The target is a DksA C4-type domain-containing protein from Xanthomonadaceae, possibly just one domain of the full protein. The site combines helical surfaces bearing hydrophobic side chains with loops rich in acidic residues and glycine. The binder is a nanobody, numbered sequentially along its chain rather than by an antibody scheme.

Target sequence: MGHNDHMDDNDGLAEFLIELLEGEHLDGAAAGITRRVIDRGLESLTDKQKFVFERDVMTTFGNATCDACENEIPMSEKAHALQNGGMCNYCWHMMEKLKNE

Starting nanobody: QVQLVESGGGSVQAGGSLRLSCAASGYTDNNYVIGWFRQAPGKEREGVAALKVLFGRTYYADSVKGRFTVSLDNAKNTVYLQMNSLKPEDTALYYCAASRAGFGNVLAPAAYKYWGQGTQVTVSA

In silico complex, binder last:
Amino acid sequence: MGHNDHMDDNDGLAEFLIELLEGEHLDGAAAGITRRVIDRGLESLTDKQKFVFERDVMTTFGNATCDACENEIPMSEKAHALQNGGMCNYCWHMMEKLKNE
Amino acid sequence: QVQLVESGGGSVQAGGSLRLSCAASGYTDNNYVIGWFRQAPGKEREGVAALKVLFGRTYYADSVKGRFTVSLDNAKNTVYLQMNSLKPEDTALYYCAASRAGFGNVLAPAAYKYWGQGTQVTVSA
């Protein structure tokens, strides 16, 4: 539980940031800065990079509301929601059921 | 490789209408979002409207609600922005943008990975 510079996923934050990158939700400077945060921690960023990270990553993707039911998407579901297009697990499974009918 | 091509820009007098097109290619499923953005000289690029393709859900900036409509022609992989009741303040370079669908703010430029080159809209008083 010490100070470490890699992103331990205590509440799903690291998984969320990793999926933003691997799911191709980010481009340009925001993507590079996010990779640096994952690899080396937030304190490795310059002040300009912290500003970009806060604006273009944390604020832009900060409030997760299910696209179908408008309920909050919990942290444990955020990476999956990025993979599935912005739905909570329940609504995504209902959508999959409709596709298979 | 996602590619976006805008068209339909032009000049019109206030009160007129234009329809912009954004032809998208490169996505293999419907799990993506198309956004329309605009940038006037000296101003920041701002979100105008967006459409998540899978369920056809639409989003609008307050400044264009009731005047602009975004729609999808699934057969052509083309998203349209119908702009009615145009005002001089709508004059800008209009871009379409695309990304995988998610829960990001679809009217924020940072939520989008792919961008078109833009089409000019000019509204005369």

All structures and binding outcomes here are computed, not measured. At the start, the binder's CDR2 faces target Asp67 and Glu70 with Lys52 and Arg57, while its Phe55 rests on target Met87 and Met95. In CDR3, Phe103 sits in a mostly hydrophobic pocket and Ala110 lies against target Asp56 and Thr60. Mutations always refer to the binder.

Round 1 is p.Gly102Leu + p.Phe103Ile, after which predicted binding is about the same. In CDR3, Gly102 only grazes the target, whereas leucine reaches target Phe61. Isoleucine keeps the pocket contacts with target Ala64, Lys78, Ala81 and Leu82 but gives up Phe16 and Phe61, and binder Tyr114 loses its hydrogen bond to target Glu24. Gains and losses may cancel. The starting design remains the running best.

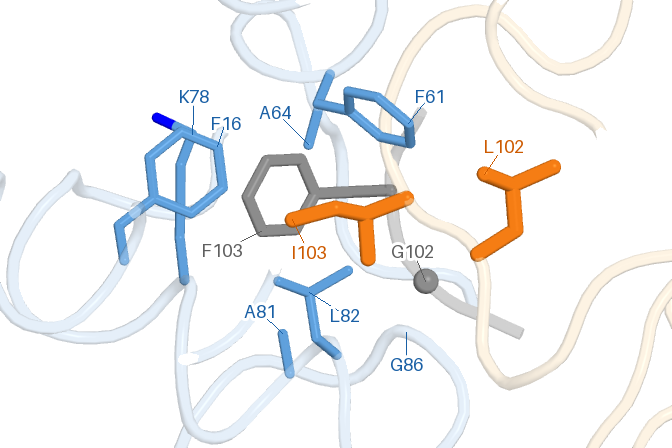
Close-up of p.Gly102Leu + p.Phe103Ile with target Phe16, Phe61, Ala64 and Leu82, showing old side chains in gray, new ones in orange and target residues in blue. In every panel, a dashed line is a polar contact in that particular model; the discussion ignores those that don't recur across predictions.

Round 2 tries p.Phe103Leu + p.Leu107Phe, which, the way I read the prediction, is a gain for binding. Leu103 also gives up target Phe16 and Phe61, but holds the rest of the pocket and adds Gly86. Position 107, also in CDR3, has no lasting target contact before or after. An aliphatic side chain may fit the pocket well, though either mutation could be responsible. Both are carried forward.

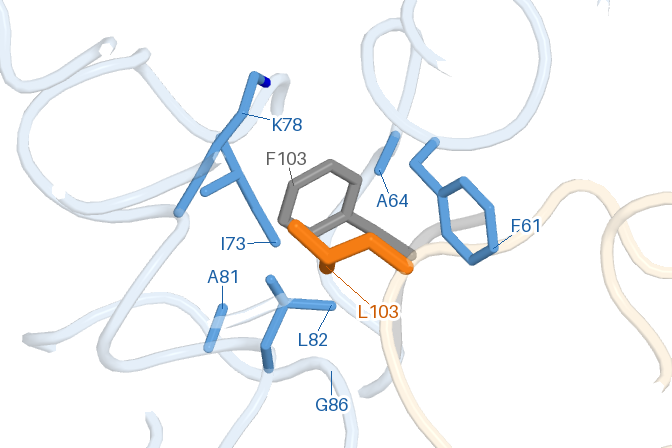
Close-up of p.Phe103Leu with target Ala64, Lys78, Ala81, Leu82 and Gly86.

In round 3, the binder bearing p.Leu103Phe + p.Ala110Gly is predicted to stick far worse than the running best. The restored ring regains target Phe16 and Phe61, but Gly110 loses alanine's contact with target Asp56. The pose shifts, breaking the salt bridge from binder Arg57 to target Glu70 and the backbone hydrogen bond from binder Asn105 to target Thr60. New hydrogen bonds from binder Asn31 apparently cannot compensate. Neither mutation is kept.

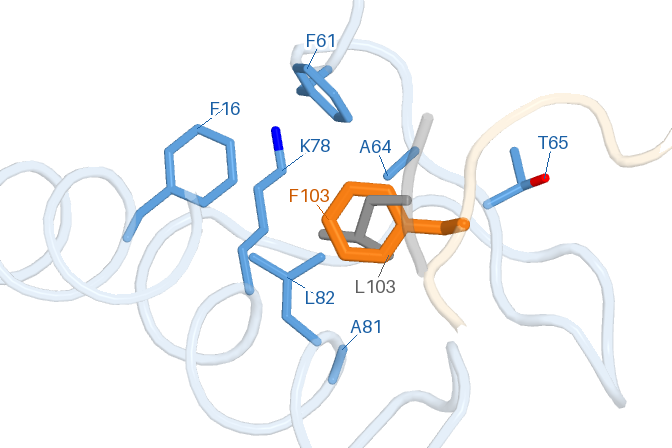
Close-up of p.Leu103Phe with target Phe16, Phe61, Ala64 and Leu82.

Round 4 introduces p.Ala111Thr into the running best and produces a loss in predicted binding. Alanine and threonine at this CDR3 position both just brush target Thr60 and Phe61, so the contacts don't explain it. My guess is that a branched side chain suits the loop less well. Alanine stays.

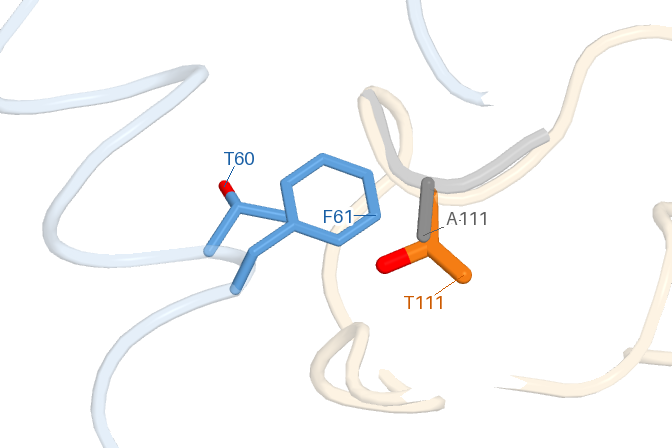
Close-up of p.Ala111Thr with target Thr60 and Phe61.

Round 5 is p.Gly102Met, and predicted binding afterwards is far weaker. Glycine lies near target His25, Leu82, Gly85 and Gly86, but with methionine the complex cannot be modelled reliably. Leucine was tolerated here alongside Ile103, so size alone is an unlikely explanation, and the surrounding loop probably matters. Glycine stays.

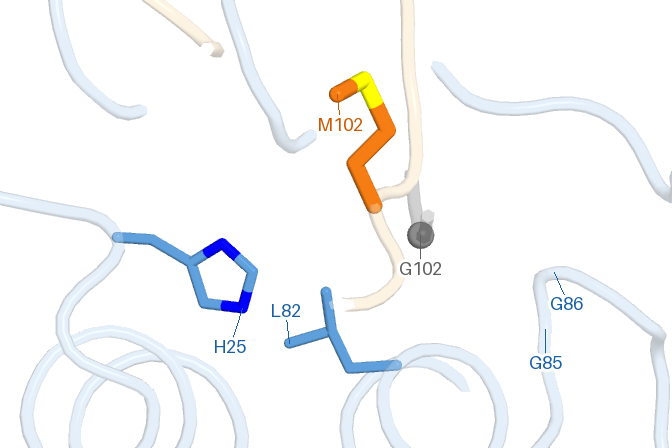
Close-up of p.Gly102Met with target His25, Leu82, Gly85 and Gly86.

Round 6 brings p.Arg57His + p.Gly102Val, which I take to be a large loss for predicted binding. Histidine keeps arginine's hydrogen bond to the backbone of target Asp67, but it is shorter and mostly uncharged, and the salt bridge to target Glu70 disappears. Val102 finds no stable contact. The lost charge pair is a plausible cause, though valine may share the blame. Both are dropped.

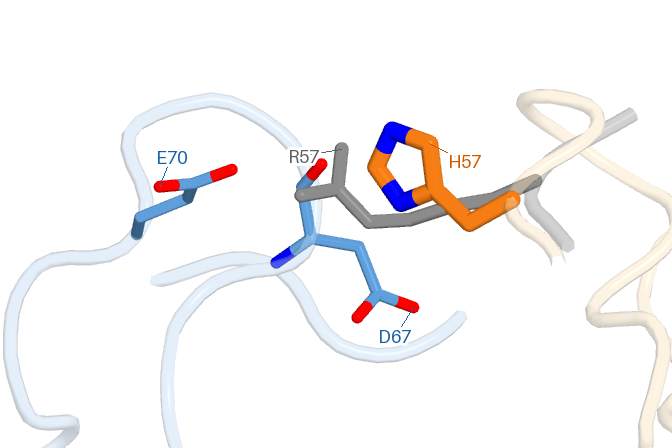
Close-up of p.Arg57His with target Asp67 and Glu70.

In round 7, the binder with p.Arg57Asn + p.Ala101Val is expected to hold the target far less well than the running best. Asn57 loses both the salt bridge and the hydrogen bond, and hardly reaches target Asp67. In CDR3, Val101 loses alanine's close fit against target Gly85. The two replacements for Arg57 suggest that this acidic loop wants a long, positive side chain, although neither is tested alone. This pair is dropped too.

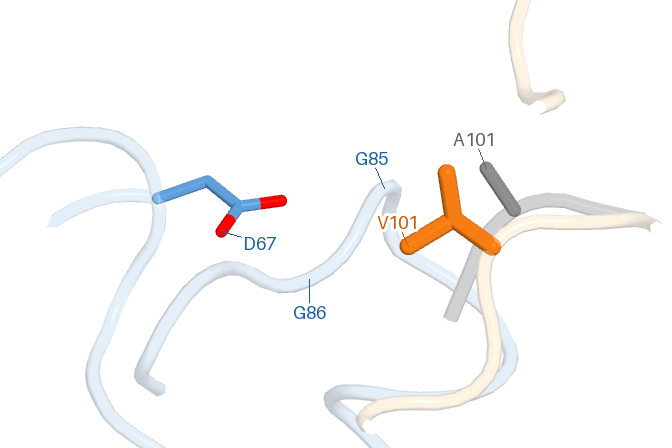
Close-up of p.Ala101Val with target Asp67, Gly85 and Gly86.

Round 8 puts p.Ala110Gly into the running best by itself, producing a large loss in computed binding. Alanine's methyl group rests on target Asp56, and without it no dependable pose emerges. Glycine may both remove that contact and loosen CDR3. This mutation could therefore account for round 3 without any help from Phe103. Alanine stays.

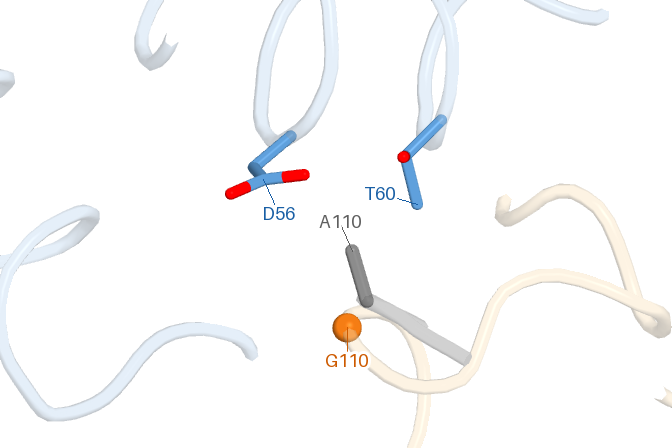
Close-up of p.Ala110Gly with target Asp56 and Thr60.

Round 9 is p.Gly102Ser + p.Ala110Val, and modelled binding is far weaker. The placement is again too uncertain to assign new contacts. Valine might crowd target Asp56 where alanine fits, or serine might disturb the loop, but I can't separate the two. The running best is unchanged.

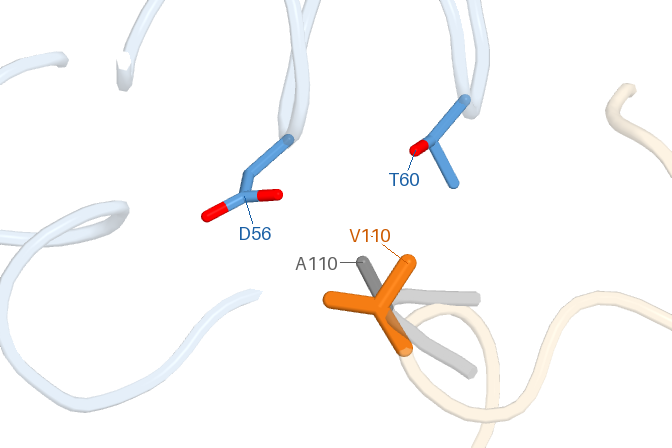
Close-up of p.Ala110Val with target Asp56 and Thr60.

Round 10 tries p.Lys52Arg + p.Arg100Gln, which I read as a predicted gain for binding. Arg52 still leans on target Asp67 but gives up lysine's salt bridge, and binder Arg57 now pairs with that aspartate. In CDR3, Arg100 only skims the target, whereas glutamine hydrogen-bonds to His25 and the backbone of Gly23. The shorter, neutral amide may suit that loop better, but the credit belongs to the pair. Both are carried forward.

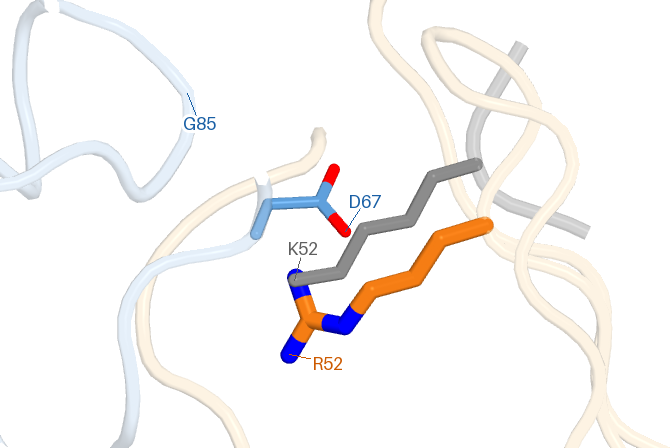
Close-up of p.Lys52Arg with target Asp67 and Gly85.

In round 11, the binder bearing p.Val33Tyr is predicted to stick better than the running best. Neither side chain at this CDR1 position makes steady contact with the target, but other binder residues settle differently. Leu54 meets target Gly85, Ala101 moves from Gly85 to His25, and Gly102 forms a backbone hydrogen bond with target Leu82. I infer that the larger ring helps position the binding loops. Tyr33 is kept.

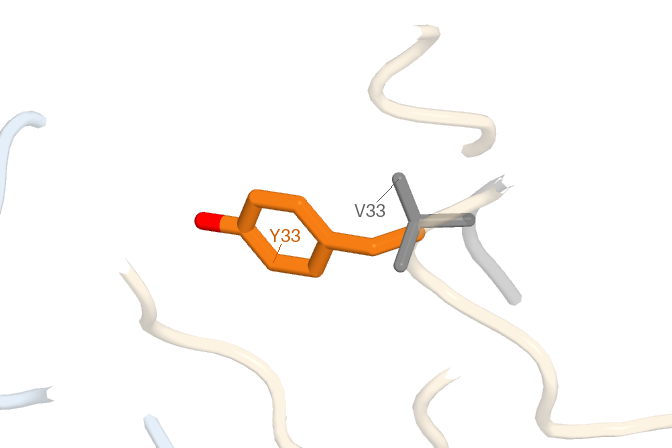
Close-up of p.Val33Tyr, with no target residue near enough to be drawn.

Round 12 introduces p.Ala111Thr into this updated running best, producing a large loss in predicted binding. Alanine still only grazes target Thr60 and Phe61, and the threonine version yields no trustworthy pose. With round 4, this suggests that even a lightly contacting position can be sensitive to shape. Alanine stays.

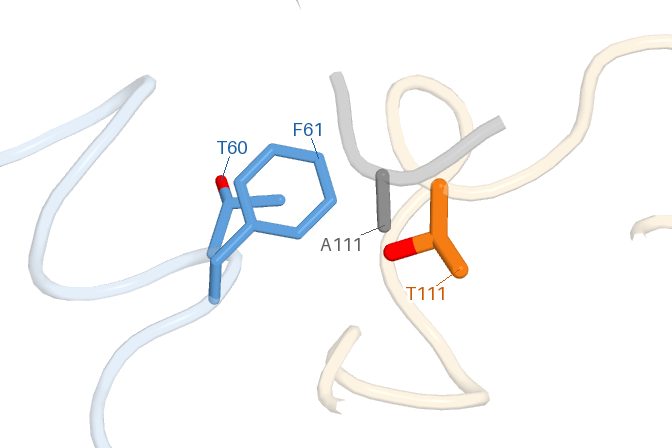
Close-up of p.Ala111Thr with target Thr60 and Phe61.

Round 13 is p.Arg52Lys + p.Ala111Thr, and predicted binding is far weaker. In the running best, Arg52 hydrogen-bonds to the backbone of target Thr65 and Gly86. Lysine trades those bonds for a salt bridge to target Asp67, while binder Arg57 loses its own bridge to that residue. Thr111 now presses on target Phe61, yet given its results alone, it is the likelier culprit. Neither is kept.

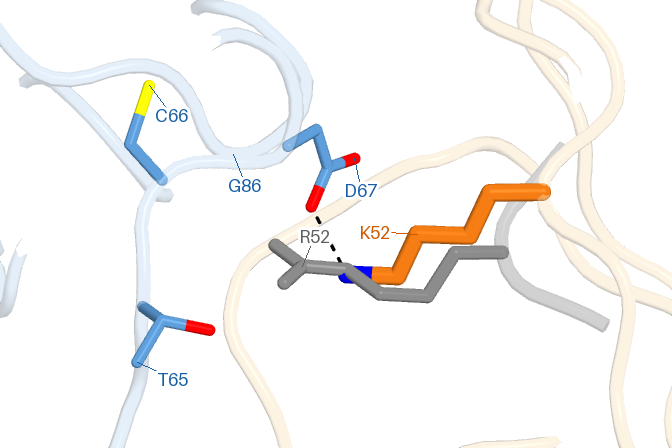
Close-up of p.Arg52Lys with target Thr65, Asp67 and Gly86.

Round 14 tries p.Ser99Ala, which as I see it is a large loss for modelled binding. Neither residue at this CDR3 position holds a target contact. Elsewhere, binder Leu54 leaves target Gly85, Ala101 leaves target His25, and Arg57 loses its salt bridge to target Asp67. The serine hydroxyl may support the loop's shape in this setting. Serine stays.

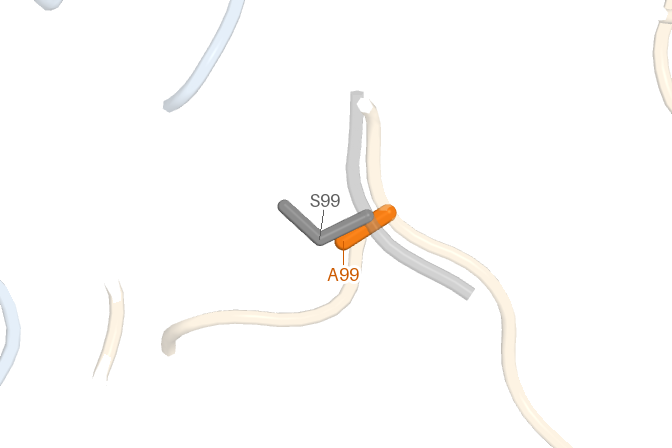
Close-up of p.Ser99Ala, with no target residue near enough to be drawn.

In round 15, the binder carrying p.Phe55Trp is expected to stick less well than the running best. Tryptophan covers target Asp67, Ala68 and Met87 as phenylalanine does, but the backbone hydrogen bond from position 55 to Asp67 is lost, as is the bond from binder Arg57 to the backbone of target Ala68. The bigger ring probably nudges CDR2 out of alignment. Phenylalanine stays.

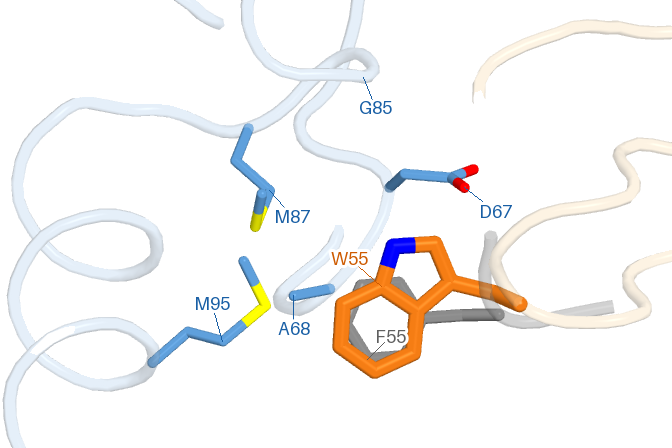
Close-up of p.Phe55Trp with target Asp67, Ala68, Met87 and Met95.

Round 16 puts p.Arg52Lys + p.Ser99Ala into the running best and produces no net change in predicted binding. The contacts lost in round 14 are lost again, and Ala99 still has no target partner. However, Lys52 forms a salt bridge with target Asp67, binder Tyr33 hydrogen-bonds to the same residue, and Ala101 returns to target Gly85. Lysine thus appears to offset the cost of Ala99, so these positions are best judged together. With no gain, the running best stands.

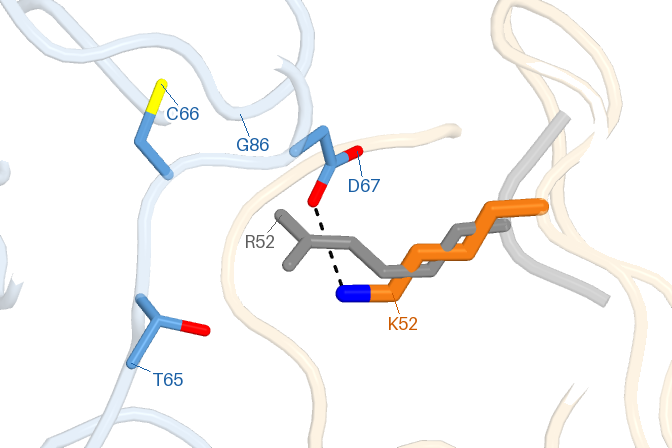
Close-up of p.Arg52Lys with target Thr65, Cys66, Asp67 and Gly86.

Round 17 is p.Phe55Tyr, after which computed binding is far weaker. Tyrosine keeps only the contact with target Met87, losing Asp67, Ala68 and the backbone hydrogen bond. As with tryptophan, an addition to the ring seems to unseat it, and a polar hydroxyl may be especially awkward on this partly hydrophobic patch. Phenylalanine stays.

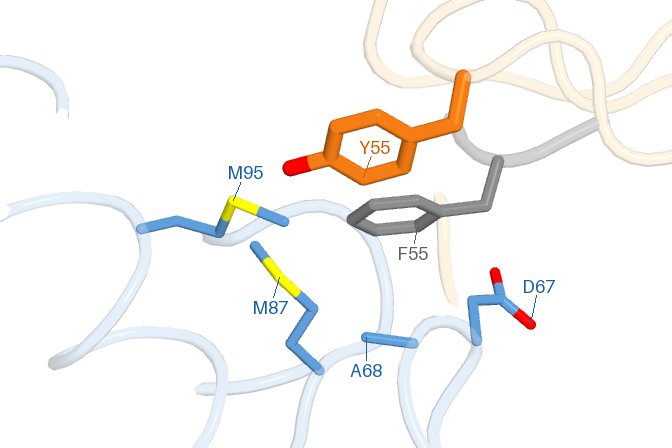
Close-up of p.Phe55Tyr with target Asp67, Ala68, Met87 and Met95.

Round 18 combines p.Ser99Ala + p.Ala111Thr, which I read as a large predicted loss for binding. Ala99 makes no stable contact, and Thr111 only brushes the target. Binder Tyr33 and Tyr59 gain hydrogen bonds to target Asp67, but Phe55 comes away from target Ala68 and Met87. Each mutation is unfavorable alone, and together they show no sign of compensating. Both are dropped.

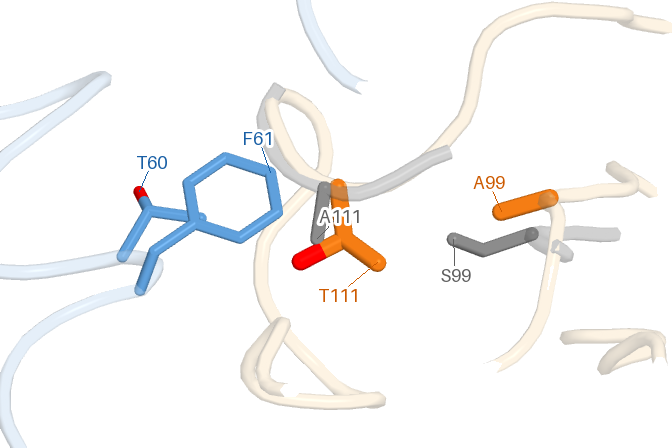
Close-up of p.Ser99Ala + p.Ala111Thr with target Thr60 and Phe61.

In round 19, the binder bearing p.Tyr32Asp is predicted to stick worse than the running best. This CDR1 tyrosine lies against target Gly85, whereas aspartate makes no lasting contact. A flat ring suits the exposed backbone of a glycine, and a short acid probably cannot replace it, especially against an already acidic target. Tyrosine stays.

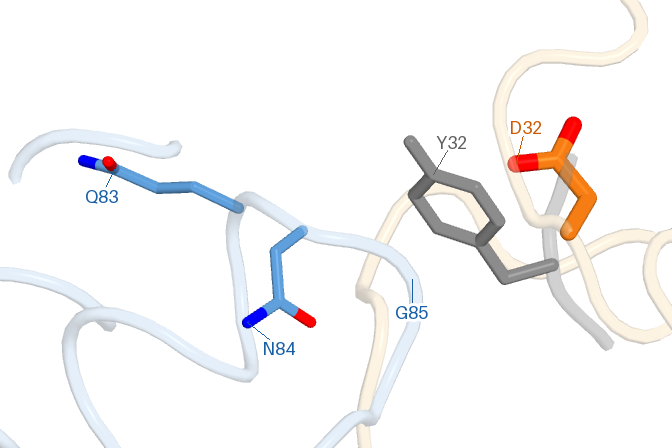
Close-up of p.Tyr32Asp with target Gln83, Asn84 and Gly85.

The overall best is the round 11 design, carrying p.Val33Tyr + p.Lys52Arg + p.Arg100Gln + p.Phe103Leu + p.Leu107Phe. It is predicted to bind far better than the start, and its interface is modelled with confidence.

Final nanobody: QVQLVESGGGSVQAGGSLRLSCAASGYTDNNYYIGWFRQAPGKEREGVAALRVLFGRTYYADSVKGRFTVSLDNAKNTVYLQMNSLKPEDTALYYCAASQAGLGNVFAPAAYKYWGQGTQVTVSA

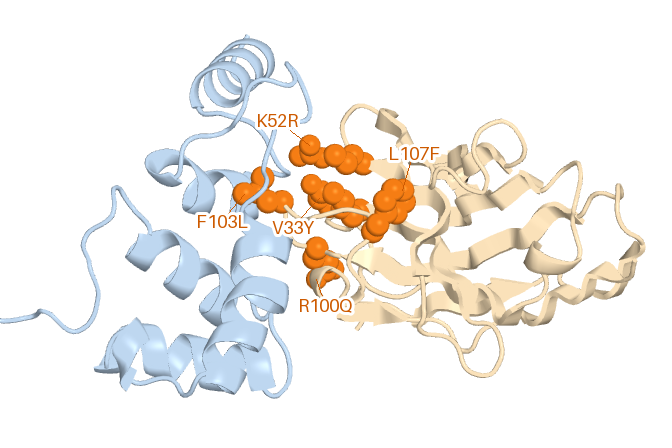
The whole final complex, with the target in pale blue, the binder in pale orange and the side chains that differ from the start as orange spheres.

So what does this target want? At its acidic loop around Asp67 and Glu70, the predictions favor arginine at binder position 57 and a positive side chain at 52, with lysine there when 99 is alanine. They favor phenylalanine at 55, against target Ala68 and Met87, and tyrosine at 32, against target Gly85. The pocket formed by target Ala64, Lys78, Ala81 and Leu82 takes a hydrophobic residue at 103, with leucine favored in company with Phe107. Gln100 is likewise supported only as a pair with Arg52.

The predictions also favor keeping Ala101, Gly102, Ala110 and Ala111 small, which may let CDR3 lie close enough for the backbones of Gly102 and Asn105 to hydrogen-bond with target Leu82 and Thr60. Tyr33 and Ser99 appear to help indirectly. The choices they argue against are glycine at 110, threonine at 111, methionine at 102, tyrosine or tryptophan at 55, aspartate at 32, alanine at 99 alongside Arg52, and probably a shorter, neutral residue at 57.